Minibinder variants against a Chlamydiia glyoxalase-family protein

A lone tryptophan lies on a strand of the target's binding site, which is otherwise rich in methionines and tyrosines. The target is a glyoxalase/bleomycin resistance protein/dioxygenase from Chlamydiia, and the binder is a helical miniprotein of 65 residues. Every structure and binding effect described here is a computed prediction, not a measurement.

Target sequence: MNQVVHFEIPVDDMEAAKEFYSIFGWDLIDMPEMGYIGVRTTAVDENRMPKEPGAINGGMMKRTDDVKAPVIAIQVDSVDTFIKKVIANGGKLIMPKVEIPNMGYYAYIADPQGNVLGLWESMR

Starting binder: MTQEELSEKIEELKERAKNPKEIPAVADEMVDAMSDFVLEQYGNPLAPAAVHPILGLRKLKAEYS

Backbone model:
Amino acid sequence: MNQVVHFEIPVDDMEAAKEFYSIFGWDLIDMPEMGYIGVRTTAVDENRMPKEPGAINGGMMKRTDDVKAPVIAIQVDSVDTFIKKVIANGGKLIMPKVEIPNMGYYAYIADPQGNVLGLWESMR
Amino acid sequence: MTQEELSEKIEELKERAKNPKEIPAVADEMVDAMSDFVLEQYGNPLAPAAVHPILGLRKLKAEYS
């Protein structure tokens, strides 16, 4: 079973987003050199995994042509395999696999309804 | 590294990139620095923070290779 492990919210104004989302008490981790705000909706354990069952952590980043609405990311054993499965089942590739050294691989796909989702493969 | 150390490393790399022959190596080193920063400070769950910067740096490397 492939779990939802991450979410992303595209924003147009990073500072305004931090102000708005502060109402939920999230822990916001500003990474300006990367154009990204890490979002913790719950505390993490020593492996940086959410402590609360059913909770997920995420991020906010500048809106792009590829990601215009909030997305969820699904953990998979292989991004390459699941890209093929997605395409074979009426979806499409939005952003090809990107290697993140020593951490894993990420891609964006779209389902047949046009919803953009992330695929995450952890190297562990 | 800390966020401050990452900022200093990026400034060093930007200075090297003023020589276009250095740009492919600088792009690789920036990818590594950003990835190491995320991994050390926040771990694999925040790896997606590096996705778009890496994509941009890979394009830059290809352009100057």
């Amino acid at each position: 079973m492939n779990q939802v492990v991450h979410f992303e919210i595209p924003v147009d104004d990073m500072e305004a987003a931090k102000e708005f989302y502060s109402i939920f008490g999230w822990d916001l981790i500003d990474m300006p050199e990367m154009g990204y705000i890490g979002v913790r909706t719950t505390a993490v354990d020593e492996n940086r995994m959410p402590k609360e069952p059913g909770a997920i952590n995420g991020g906010m980043m500048k809106r792009t042509d590829d990601v215009k609405a909030p997305v969820i990311a699904i953990q998979v054993d292989s991004v390459d395999t699941f890209i093929k499965k997605v395409i074979a089942n009426g979806g499409k590739l939005i952003m090809p696999k990107v290697e993140i050294p020593n951490m894993g691989y990420y891609a964006y796909i779209a389902d047949p309804q046009g919803n953009v989702l992330g695929l995450w493969e952890s190297m562990r | 590294m800390t966020q401050e150390e990452l900022s200093e490393k990026i400034e060093e790399l930007k200075e090297r990139a003023k020589n276009p022959k250095e740009i492919p190596a600088v792009a690789d080193e920036m990818v590594d620095a950003m990835s190491d920063f995320v991994l050390e400070q926040y771990g694999n769950p925040l790896a997606p923070a590096a996705v778009h910067p890496i994509l941009g740096l890979r394009k830059l490397k290809a352009e100057y290779s």

In the starting model, the binder's first helix meets target Glu33, its second reaches target Met34, Arg48 and the loop around Pro101, and its third lies across the target's strands. Each mutant is made from the running best, initially the starting binder, and compared with it.

1. Q3F, in helix 1, ranks far worse. Binder Gln3 only grazes target Asp30, Pro32 and Glu33, yet with phenylalanine there the binder cannot be placed reliably. An aromatic ring may suit this acidic edge poorly, but such light contacts do not explain so large a loss.

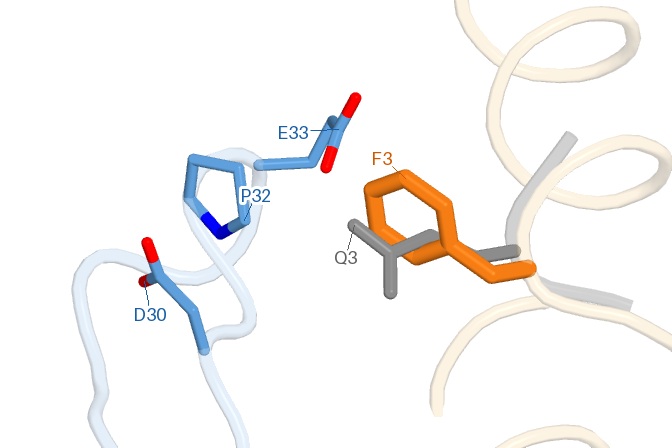
Q3F is shown near target Asp30, Pro32 and Glu33, with the old side chain gray, the new one orange and target residues blue. Only one of the repeated predictions is pictured each time, with dashes for its possible hydrogen bonds; a bond that most other predictions lack is treated as absent in the text.

2. With H52V and P53S together in helix 3, the modelled interaction gets much weaker. Binder His52 rests against target Tyr108 and binder Pro53 against target Met34, whereas the mutant has no dependable bound arrangement. Losing the packing of either ring could be responsible, and the two effects cannot be separated here.

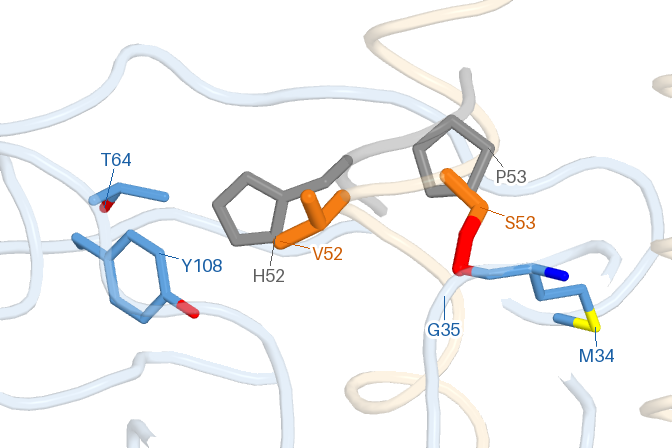
H52V and P53S are shown with target Met34, Gly35, Thr64 and Tyr108.

3. The helix 2 mutant L39S is inferior by the score. Both the old leucine and the new serine touch target Met103. The contact survives, but a short polar side chain probably covers the methionine less well than a longer one.

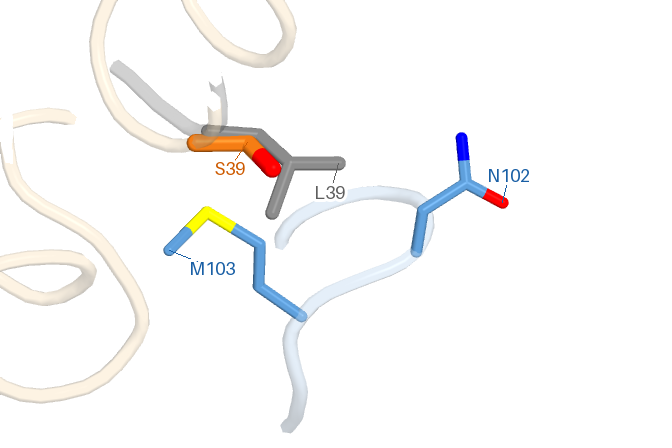
L39S is shown beside target Asn102 and Met103.

4. R58K, in helix 3, leaves the ranking essentially unchanged and is not kept. Binder Arg58 brushes target Glu99, while lysine makes no lasting contact. The swap preserves the positive charge, and the faint contact it gives up appears to matter little.

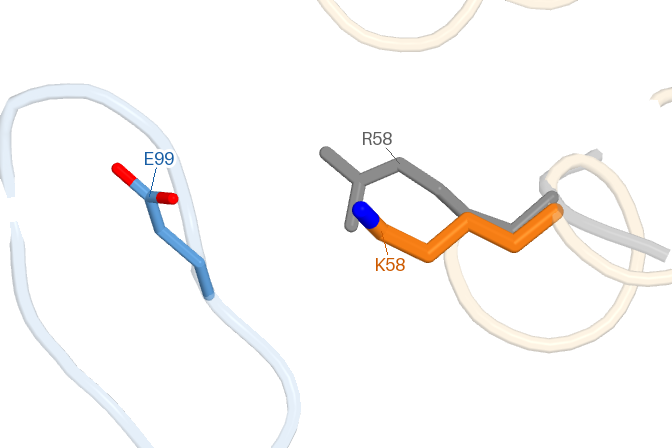
R58K is shown with target Glu99.

5. L46T, early in helix 3, ranks far worse. Binder Leu46 sits against target Met31 and Gly38, and with threonine no convincing complex is predicted. Glycine leaves room on a strand's surface, and the shorter, more polar threonine plausibly fails to fill it.

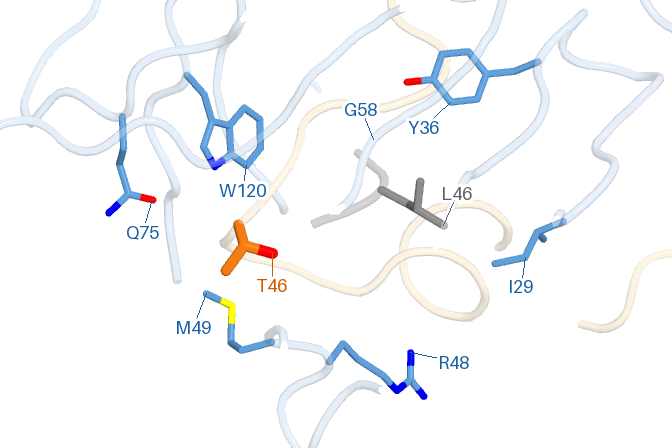
L46T, laid onto the earlier design's pose, is shown among target residues including Ile29, Tyr36, Arg48 and Trp120.

6. The modelled interaction gets weaker with Q41Y in helix 2. Like glutamine, the tyrosine hydrogen-bonds to target Arg48 through its backbone, so the ring brings no new contact of its own. Neighbouring binder Tyr42 loses its backbone bond to that arginine, which may outweigh a new bond from binder Gln3 to the backbone of target Asp30.

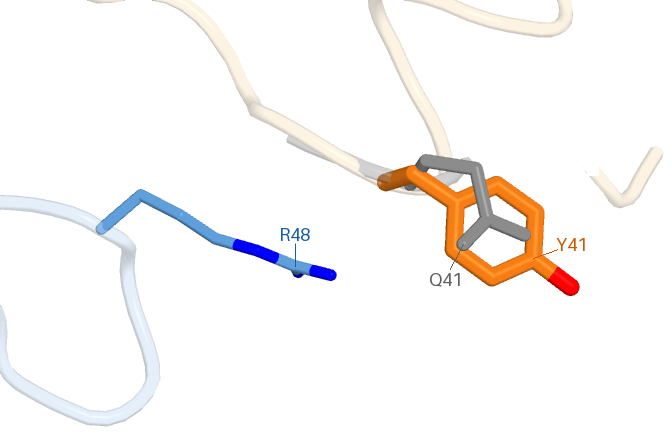
Q41Y is shown next to target Arg48.

7. L6V, in helix 1, is far inferior by the score. Binder Leu6 only skims target Glu33, and valine has no persistent contact. Further away, binder Phe37 gains packing on target Met31, but hydrogen bonds disappear between binder Tyr42 and target Arg48, and between binder Asn44 and the backbone of target Met103. The harm may be indirect, since β-branched valine favors helices less and could shift the binder's fold.

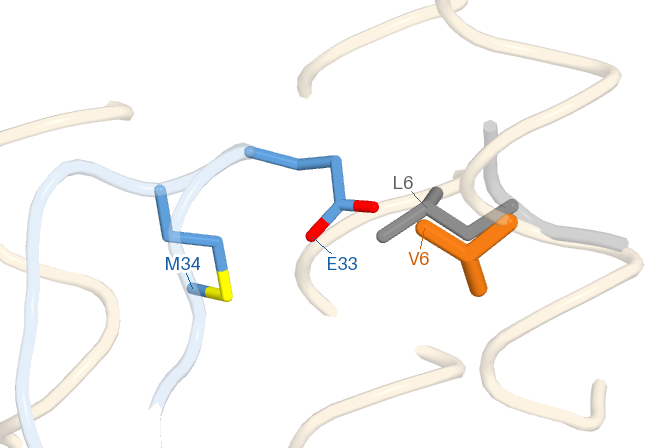
L6V is shown near target Glu33 and Met34.

8. P48A, in helix 3, makes the modelled interaction much weaker. Binder Pro48 nestles against target His6 and Tyr106, while the alanine mutant finds no reliable placement. Proline rings pack well on aromatic side chains, and a methyl group is probably too small a substitute.

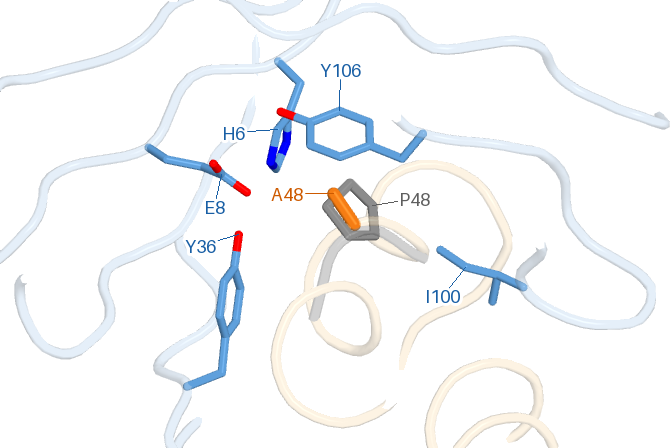
P48A is shown with target His6, Glu8, Tyr36, Ile100 and Tyr106.

9. N44E, at the start of helix 3, ranks better and becomes the running best. Binder Asn44 touches target Met103 and hydrogen-bonds to its backbone and to target Ser122. Glutamate gives up the Met103 contacts, keeps the serine bond and packs against target Trp120 and Ser122. Its reach may help, as may a negative charge near target Arg124, although no salt bridge is seen at this stage.

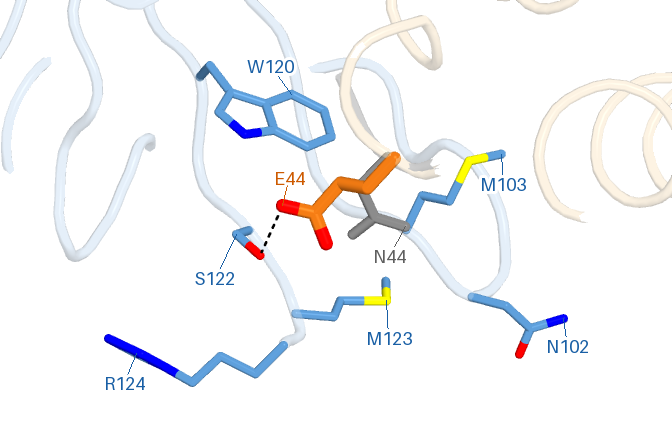
N44E is shown among target residues including Met103, Trp120, Ser122 and Arg124.

10. With L46M in helix 3, the modelled interaction gets stronger, and the mutation is carried forward alongside N44E. Methionine meets the same target residues as leucine, Met31 and Gly38. Binder Glu44 trades packing on target Ser122 for target Met103, and binder Val38 leaves target Met34. Given the threonine result, a long, flexible, nonpolar side chain seems to fit this hollow best.

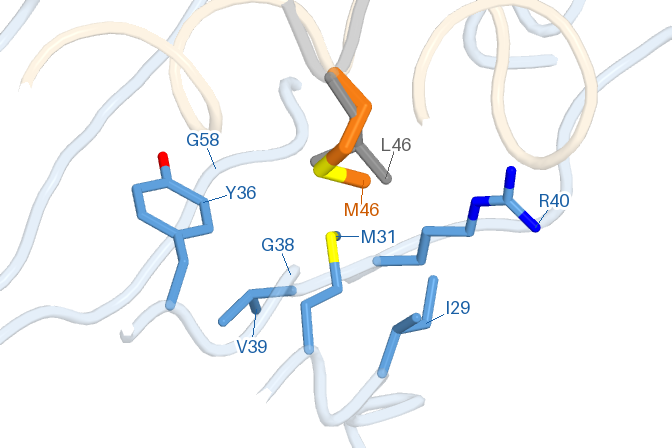
L46M is shown among target residues including Ile29, Met31, Tyr36 and Gly38.

11. The helix 2 mutant V31I ranks level with the running best and is set aside. Valine and isoleucine both lean on target Pro101, so the extra carbon apparently adds little against this loop.

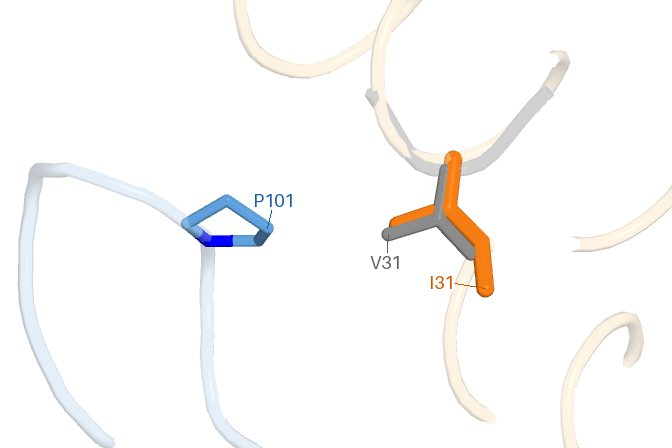
V31I is shown beside target Pro101.

12. Q3T and I10Y, both in helix 1, are together inferior by the score. Binder Gln3 lightly touches target Asp30, Met31 and Pro32, and binder Ile10 lies against target Glu33; neither replacement holds a contact. Binder Ser35 gains a hydrogen bond to the backbone of target Pro101 and binder Val38 returns to target Met34, evidently without compensating. Neither mutation can be blamed alone.

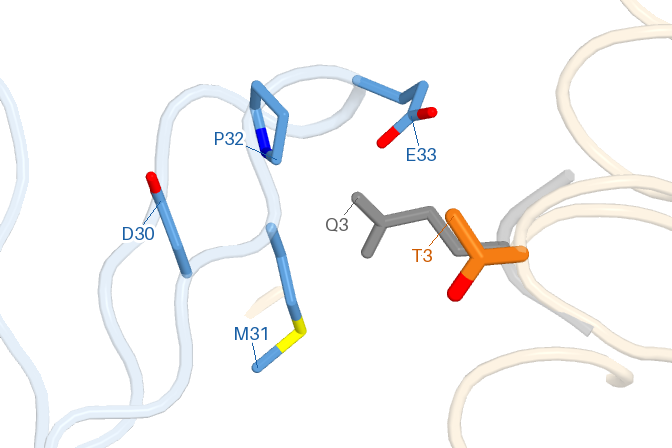
Q3T is shown with target Asp30, Met31, Pro32 and Glu33.

13. Combining Y42F in helix 2 with A47P in helix 3 ranks far worse. Binder Tyr42 covers target Ile29 and Met31 and bonds through its backbone to target Arg48, while binder Ala47 tucks against target Ile100, Met103 and Trp120. The mutant yields no trustworthy complex. Removing a hydroxyl is chemically milder than introducing a proline, but this pair alone cannot assign the loss.

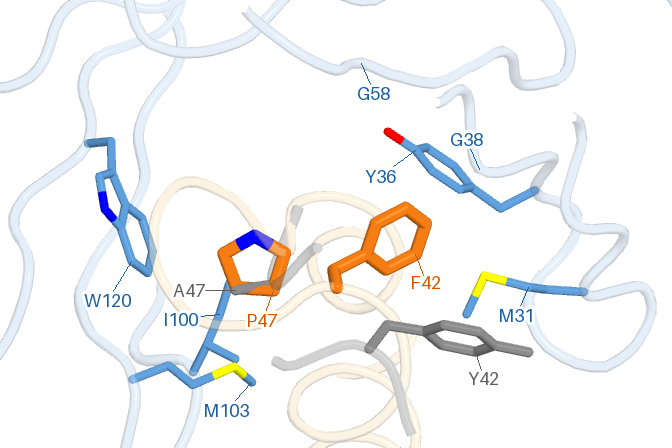
Y42F and A47P are shown among target residues including Met31, Ile100, Met103 and Trp120.

14. L6F, in helix 1, leaves the modelled interaction about as strong as before and is not adopted. Phenylalanine packs against target Glu33 and Met34, which leucine hardly reaches. Binder Ser35 also bonds to the backbone of target Pro101, and binder Val38 regains target Met34. The position seems to accept bulk more readily than the smaller, β-branched valine, but added contacts need not improve a design.

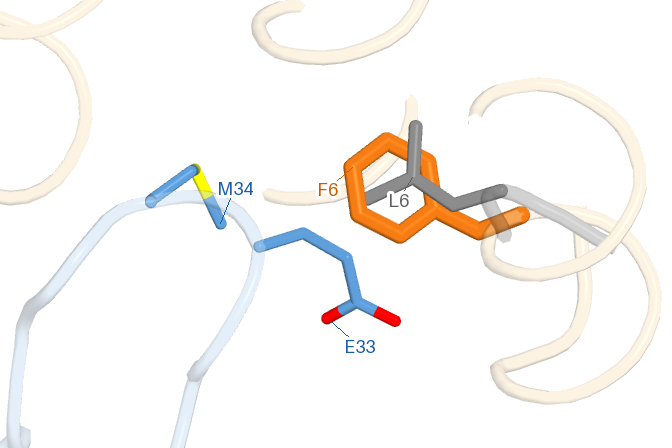
L6F is shown beside target Glu33 and Met34.

15. A50L with H52Q, both in helix 3, is superior by the score, and the pair joins the running best. Binder Leu50 packs against target Met34 and Ile100, which alanine only grazes, while binder Gln52 keeps just a trace of the histidine's contact with target Tyr108. Binder Val38 moves from target Met103 to target Met34, and binder Val51 loses target Ile100. Filling a hydrophobic gap is a plausible explanation, though neither mutation is tested alone.

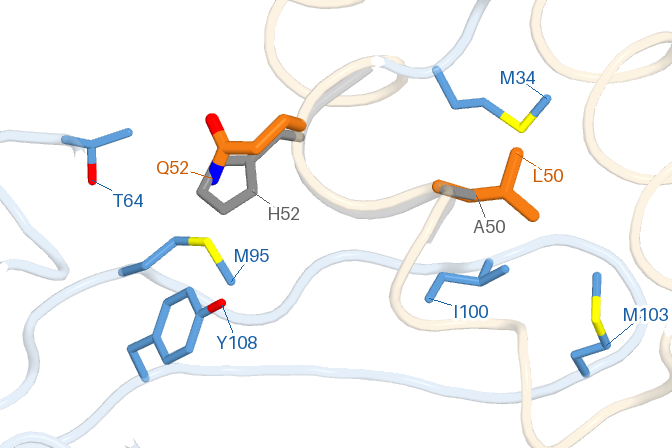
A50L and H52Q are shown among target residues including Met34, Ile100 and Tyr108.

16. A47P on its own makes the modelled interaction much weaker. The alanine's packing against target Ile100, Met103 and Trp120 gives way to glancing contacts with target His6 and Tyr36. Binder Glu44 loses its packing on target Met103 and Trp120, and binder Ser35 leaves target Pro101, although binder Val38 and Leu50 pick up target Met103. Proline probably disturbs the seating of helix 3. It could account for the earlier loss with Y42F, whose own effect remains unknown.

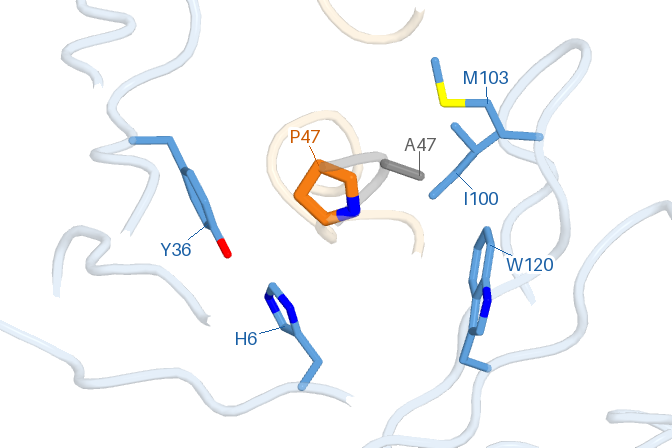
A47P is shown with target His6, Tyr36, Ile100, Met103 and Trp120.

17. S35N in helix 2 and E44D in helix 3 together rank about even with the running best, which stands. Binder Asn35 still touches target Pro101 and adds a bond to its backbone. Binder Glu44 by now forms a salt bridge with target Arg124; aspartate retains this and the packing on target Met103, but loses target Trp120 and Ser122. Packing also shifts elsewhere in helices 1 and 2. Negative charge may matter more than length at binder position 44, unless the two mutations offset each other.

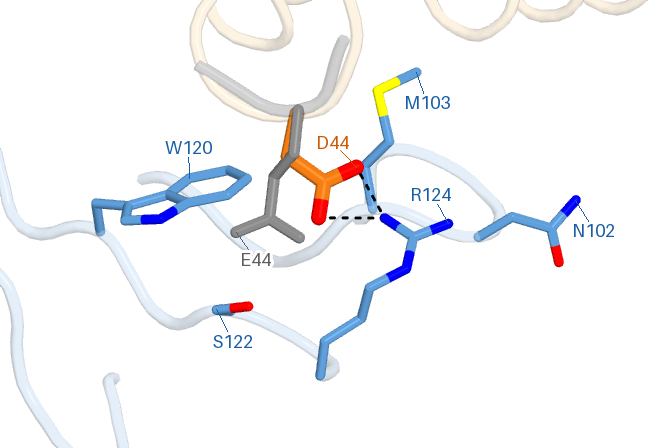
E44D is shown with target Asn102, Met103, Trp120, Ser122 and Arg124.

18. S7N in helix 1 with L39R in helix 2 is comparable by the score and is not carried forward. The hydrogen bond from binder Ser7 to target Glu33 is lost, while binder Arg39 keeps the leucine's contact with target Met103 and adds target Asn102. Arginine's long carbon stem may supply the packing that serine could not at position 39, though a gain and a loss could also be cancelling.

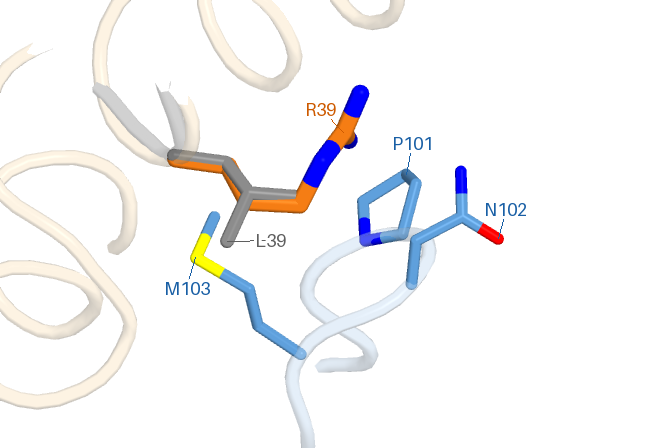
L39R is shown near target Pro101, Asn102 and Met103.

19. P53W, in helix 3, makes no appreciable difference to the ranking and is not kept. Tryptophan preserves the proline's contact with target Met34 and extends to target Glu33. Meanwhile binder Ser7 and Ile10 lose that glutamate and binder Phe37 loses that methionine, so the large ring seems to replace existing contacts with its own.

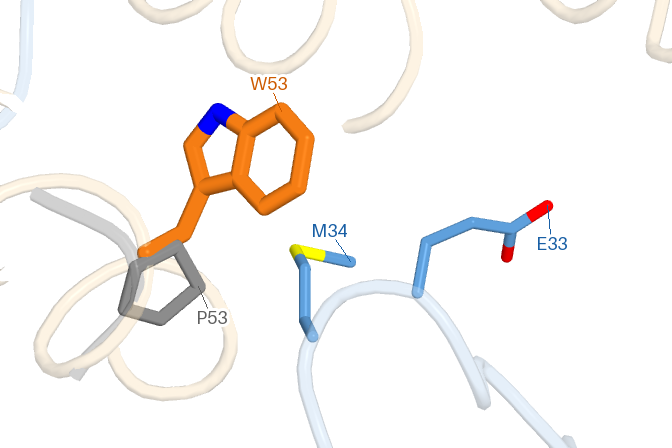
P53W is shown beside target Glu33 and Met34.

The best design overall carries N44E, L46M, A50L and H52Q. It ranks far better than the start, and its interface is predicted with confidence.

Best binder: MTQEELSEKIEELKERAKNPKEIPAVADEMVDAMSDFVLEQYGEPMAPALVQPILGLRKLKAEYS

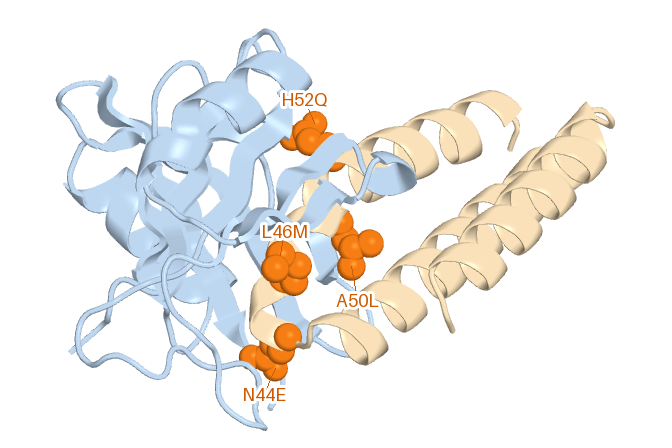
The whole final complex is shown with the target pale blue, the binder pale orange and the side chains that differ from the start as orange spheres.

The predictions favor a binder whose third helix fits closely against the target's strands. They prefer methionine at binder position 46, over target Met31 and Gly38; alanine at 47, against target Ile100, Met103 and Trp120; and proline at 48, against target His6 and Tyr106. An acidic side chain suits binder position 44, near target Ser122 and Arg124. Leucine at binder position 50, spanning target Met34 and Ile100, is favored in combination with glutamine at 52.

Around this core, the predictions favor a long side chain at binder position 39 and intact backbone bonds from the end of helix 2 to target Arg48. Extra bulk at binder positions 6, 31 and 53 is tolerated without predicted gain. The binder changes to avoid are threonine at 46, proline at 47, alanine at 48, serine at 39 and tyrosine at 41, along with the pairs H52V with P53S and Q3T with I10Y. Phenylalanine at 3 and valine at 6 are also strongly disfavored, so a position with little target contact is not necessarily free to change.